Mutating a nanobody against steroid delta-isomerase

The starting design is a nanobody modeled with its CDR3 loop reaching into a largely hydrophobic pocket of Pseudomonas putida steroid delta-isomerase, while CDR1 and CDR2 rest along a neighboring strand.

Target: MNLPTAQEVQGLMARYIELVDVGDIEAIVQMYADDATVEDPFGQPPIHGREQIAAFYRQGLGGGKVRACLTGPVRASHNGCGAMPFRVEMVWNGQPCALDVIDVMRFDEHGRIQTMQAYWSEVNLSVREPQ

Starting binder: QVQLQESGGGLVQPGGSLRLSCAASGFTVSVALMGWVRQAPGEGREWVSAIGGSDGSTYYADSVKGRFTIARDNVKNTLYLLMDSLKSDDTAVYYCARLEMPGPFLGNYKLYWGQGTQVTVSS

Modelled complex:
Amino acid sequence: MNLPTAQEVQGLMARYIELVDVGDIEAIVQMYADDATVEDPFGQPPIHGREQIAAFYRQGLGGGKVRACLTGPVRASHNGCGAMPFRVEMVWNGQPCALDVIDVMRFDEHGRIQTMQAYWSEVNLSVREPQ
Amino acid sequence: QVQLQESGGGLVQPGGSLRLSCAASGFTVSVALMGWVRQAPGEGREWVSAIGGSDGSTYYADSVKGRFTIARDNVKNTLYLLMDSLKSDDTAVYYCARLEMPGPFLGNYKLYWGQGTQVTVSS
């Protein structure tokens, strides 16, 4: 097992977004290393390890259906890192809204997410017209 | 700590106007998702209007489009709901609401709102 190439990082990060879109929490957690860290949003205390990461996704995605999609290409480095812009669309109490996020990920030599930092704050949340 | 203080409700005749105010502290209204939620007797809560973060995107329920205007005053850190052409169906308790998102998904959301202000449109 090797550090992912830039092309492999692009595929892994796009797959992550697909899993968020369908809400497959177990598959999301399996993308993480056992001792991975998540900062979501970046600037908050990190969570550590698969147990805490699973709880984070179960709590968040368990609150209702979201749709997630890339809004631009995944940028990938030669050292197993990537950054991607994506949008999360949701309906909160009948109000459609959208959150624009950049995720930055570093992968380990086994192709698992070792660190994840999500760049967003309230400034990235918008209200939407019903569709 | 987040605080929301509502004012401006009252009794008004059909066709009349009111301006609701929501003074905010503990956060900046110019970057927060905020709005007005109403609850009529025997009904569930309904978002009437909302305003998004820095892009200023807005939402209005179909029942109030063209009659209500949401606005914010960044200097006073205050959210407004300007209500014109009021109807008896607008009678409700109106709540100012602020959404906090400690995480990116619906299950992470925390809702803050005030005590509500009564709007009564007499027929």

All structures here are computed, so every effect on binding is a prediction rather than a measurement. Numbering is sequential along each chain, not an antibody scheme.

Binder F105 sits among target V20, Y57, L61 and V88, with binder P104 against target D40, F56 and W120. Outside the pocket, binder L33 meets target L125 and V127, and several binder side chains surround target W92. Each variant is compared with the parent sequence, meaning the best design so far.

With L to F at position 111, the binder is predicted to hold the target about as tightly. This CDR3 residue still touches target W92 and adds N93, but binder L106 loses W92, possibly offsetting the gain. L111 stays.

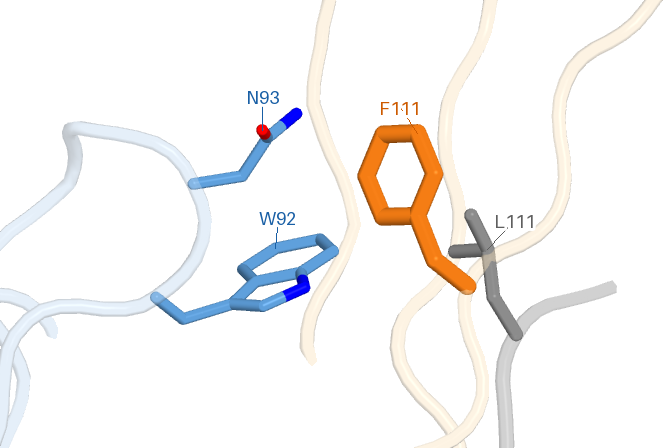
L to F at position 111, with the old side chain gray, the new one orange, and target W92 and N93 blue. Dashes in these pictures mark polar contacts in a single prediction; the text follows the consensus of the predictions, so the two can differ.

Applied together, L to F at position 33 and P to L at position 102 are predicted to benefit binding greatly. In CDR1, F33 keeps target L125 and V127 and also reaches W92, suggesting that the larger ring bridges these hydrophobic side chains. In CDR3, L102 only grazes the target near D40 and P41, as proline did, though it may free the backbone. Neither mutation can be credited alone, and both enter the parent sequence.

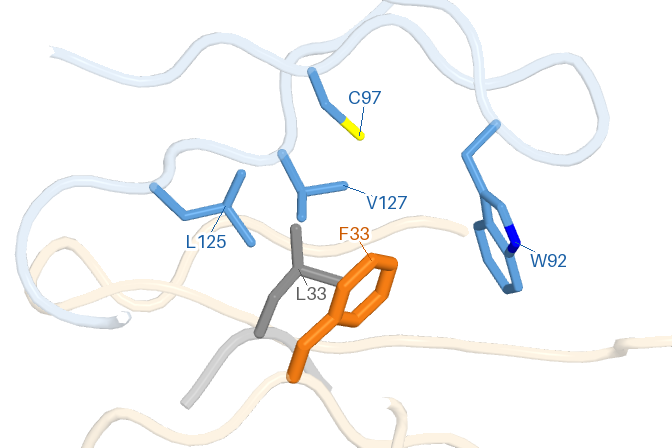
L to F at position 33, beside target W92, C97, L125 and V127.

The modeled complex suggests that G to L at position 107 leaves binding essentially unchanged. This CDR3 position trades a backbone hydrogen bond with target G60 for contact with G63, and binder R98 loses its salt bridge to target E122. Glycine is retained.

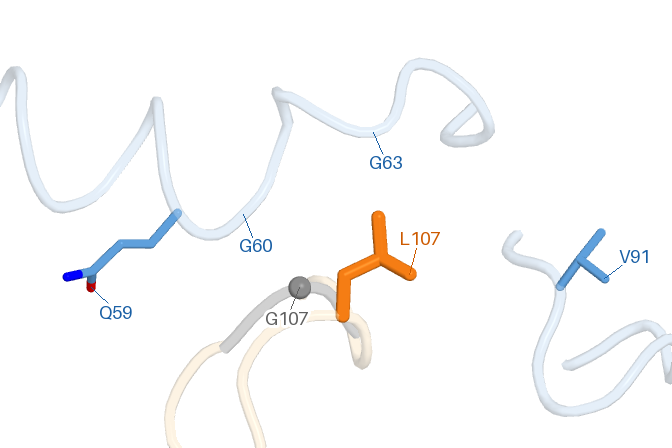
G to L at position 107, near target Q59, G60 and G63.

Engineered into the parent sequence, Y to T at position 59 roughly preserves predicted binding. The CDR2 tyrosine leans on target Q95, whereas threonine hydrogen bonds to it and touches V127, R128 and E129. Either arrangement seems acceptable on this fairly polar patch, and Y59 stays.

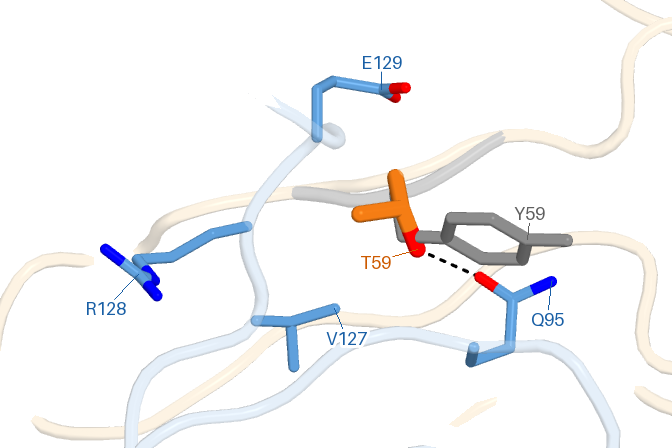
Y to T at position 59, with the old binder overlaid on the new pose by target Q95, V127, R128 and E129.

Here F to E at position 105 is examined with N to L at position 108, and predicted binding is greatly diminished. In the parent sequence, F105 nestles among target V20, Y57, G60, L61 and V88, while binder N108 hydrogen bonds to target Q59. The variant cannot be placed reliably, so its contacts are unknown. Burying a charge in place of the ring is a plausible cause, but the two CDR3 mutations are not separated. Both are dropped.

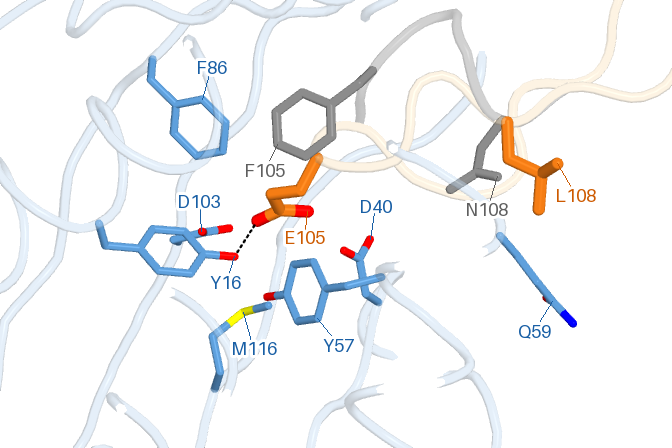
F to E at position 105 and N to L at position 108, with the old binder overlaid on the new pose near target Y16, D40, Y57 and Q59.

With N to D at position 108, the modeled binder appears to bind about as tightly. The similarly sized aspartate keeps the hydrogen bond to target Q59, so a negative charge seems tolerable here. The parent sequence is unchanged.

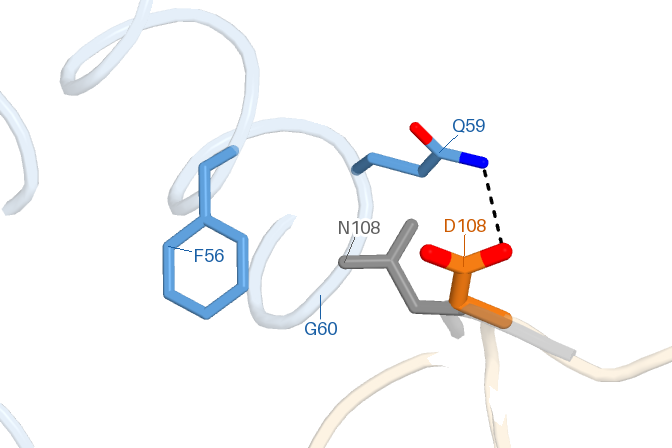
N to D at position 108, beside target F56, Q59 and G60.

Applied to this binder, G to S at position 103 plus N to S at position 108 is predicted to be highly detrimental. S108 still hydrogen bonds to target Q59. Where CDR3 G103 only brushes target D40, F56 and W120, serine hydrogen bonds to target Q44. The binder shifts, and its F33 and W47 both lose target W92, which may outweigh the new bond. Neither mutation is kept.

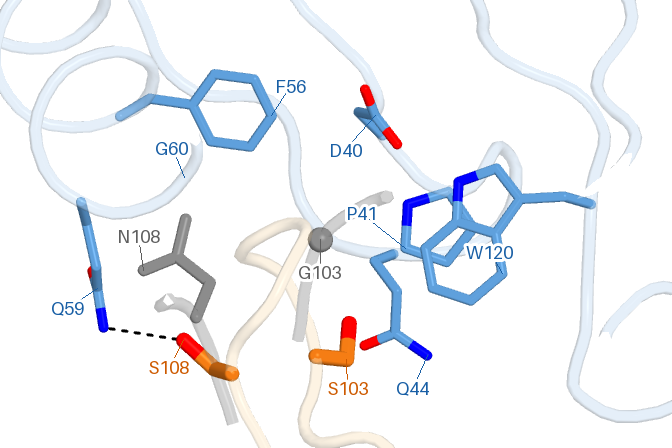
G to S at position 103 and N to S at position 108, with target D40, Q44, F56 and Q59.

The modeled complex suggests that combining F to I at position 33, P to K at position 104 and N to H at position 108 loosens binding slightly. K104 reaches into the pocket, forming salt bridges with target D40 and D103 and a hydrogen bond to Y16. Binder H108 hydrogen bonds to the backbone of target F56 and G60, while binder I33 loses target W92. That loss, or the cost of stripping water from lysine, may cancel the polar gains. The set is not carried forward.

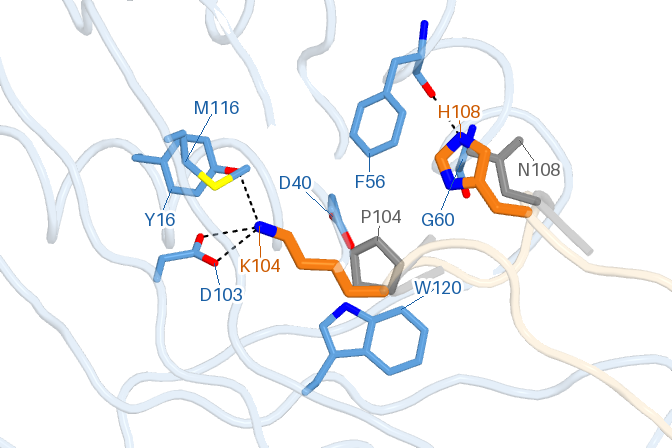
P to K at position 104 and N to H at position 108, among target Y16, D40, F56, G60 and D103.

Introduced into the parent sequence, G to F at position 103 weakens predicted binding. The ring lies against target P41, Q44 and W120, but binder P104 loses target D40 and framework W47 loses target W92. Added bulk seems to disturb the seating, so glycine stays.

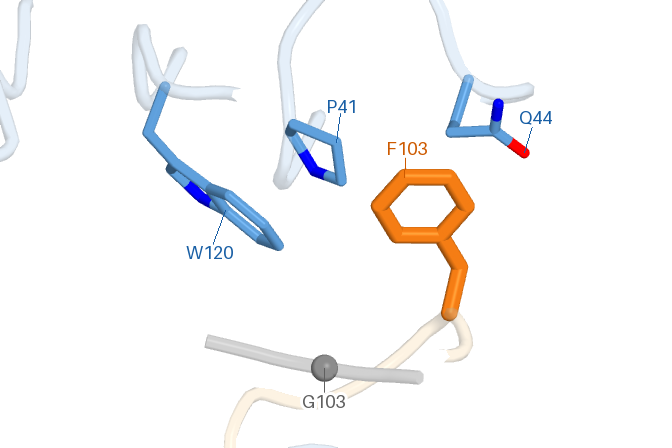
G to F at position 103, with the old binder overlaid on the new pose by target P41, Q44 and W120.

Next comes P to A at position 104, which slightly enhances predicted binding. Alanine keeps target W120 and gives up proline's packing against D40 and F56, while its backbone hydrogen bonds to D40. Unlike proline, alanine has a backbone NH to offer a carboxylate, which may explain the gain. It joins the parent sequence.

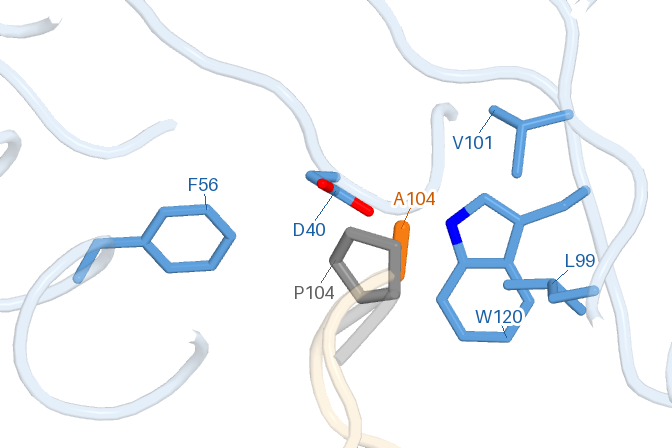
P to A at position 104, near target D40, F56 and W120.

With S to G at position 54, the binder is expected to bind about as tightly. This CDR2 serine hydrogen bonds to the backbone of target V123, whereas glycine makes backbone bonds with E122 and L125. Binder G53 loses its own bond to target L125, so this looks like an even exchange. Serine stays.

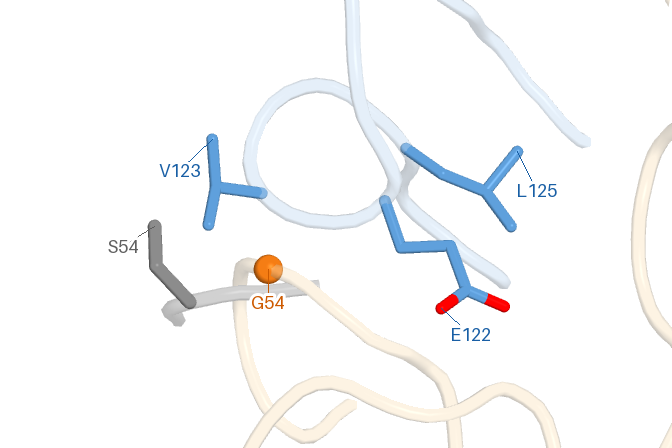
S to G at position 54, alongside target E122, V123 and L125.

Applied to this binder, L to F at position 106 is predicted to be detrimental. The CDR3 leucine touches target M90, W92 and C97, and phenylalanine exchanges W92 for A98, L99 and L125. Binder F33 also loses target C97 and V127, suggesting that the ring fits at its neighbors' expense. Leucine is retained.

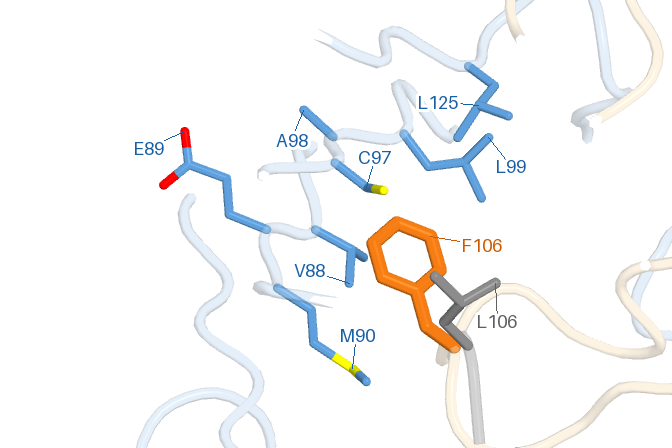
L to F at position 106, among target M90, C97, A98, L99 and L125.

The modeled complex suggests that G to S at position 103, now on its own, loosens binding. Serine rests against target F56, and binder W47 again loses target W92. Since small and large replacements both fare worse, the loop may need glycine's compactness or backbone freedom. G103 remains.

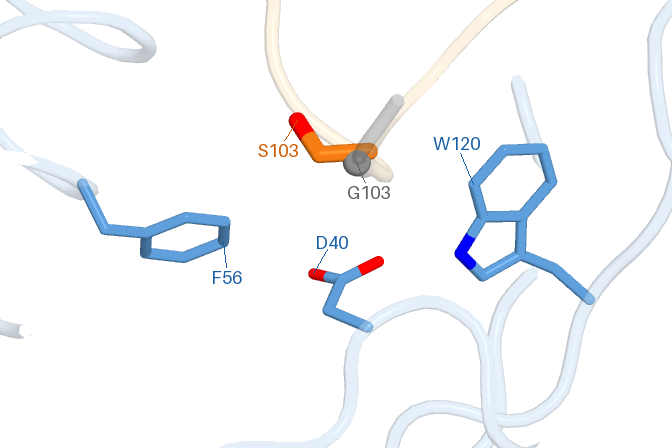
G to S at position 103, beside target D40, F56 and W120.

Engineered together into the parent sequence, V to T at position 31, G to A at position 52 and S to G at position 54 tighten predicted binding. In CDR1, T31 keeps target V123 but loses E122. In CDR2, A52 settles against target L125 and V127, which glycine hardly reached, while binder G54 only skims target E122 and V123. Binder A50 and Y59 also gain target W92. The added methyl plausibly fills a gap, but only the position 54 mutation has been tried alone, with little effect, so credit stays with the set.

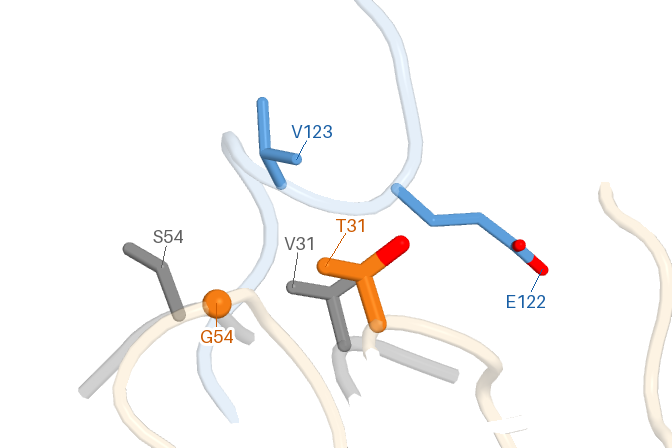
S to G at position 54 and V to T at position 31, near target E122 and V123.

This last variant is the best overall, predicted to bind far better than the start. It carries F33, L102, A104, T31, A52 and G54.

Final binder: QVQLQESGGGLVQPGGSLRLSCAASGFTVSTAFMGWVRQAPGEGREWVSAIAGGDGSTYYADSVKGRFTIARDNVKNTLYLLMDSLKSDDTAVYYCARLEMLGAFLGNYKLYWGQGTQVTVSS

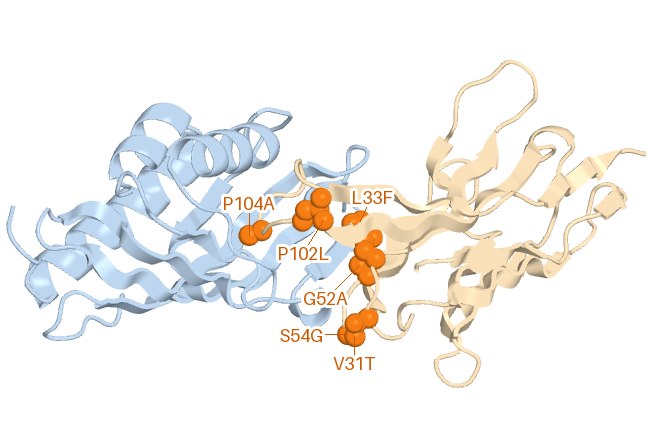
The final complex, with the target pale blue, the binder pale orange and side chains that differ from the start as orange spheres.

The predictions favor a binder with two hydrophobic contact areas. In the pocket, that means aromatic F105, leucine at 106 against target M90 and W92, and a small residue at 104 whose backbone can hydrogen bond to target D40. Outside it, the favored combination puts aromatic F33 across target W92, L125 and V127, with small A52 alongside. Binder positions 54, 59, 107 and 111 tolerate the replacements tried, and 108 accepts asparagine or aspartate beside target Q59. The models argue against replacing binder G103, enlarging L106 to a ring and, less certainly, putting a charge at 105. They also caution against gaining new contacts at the expense of those around target W92.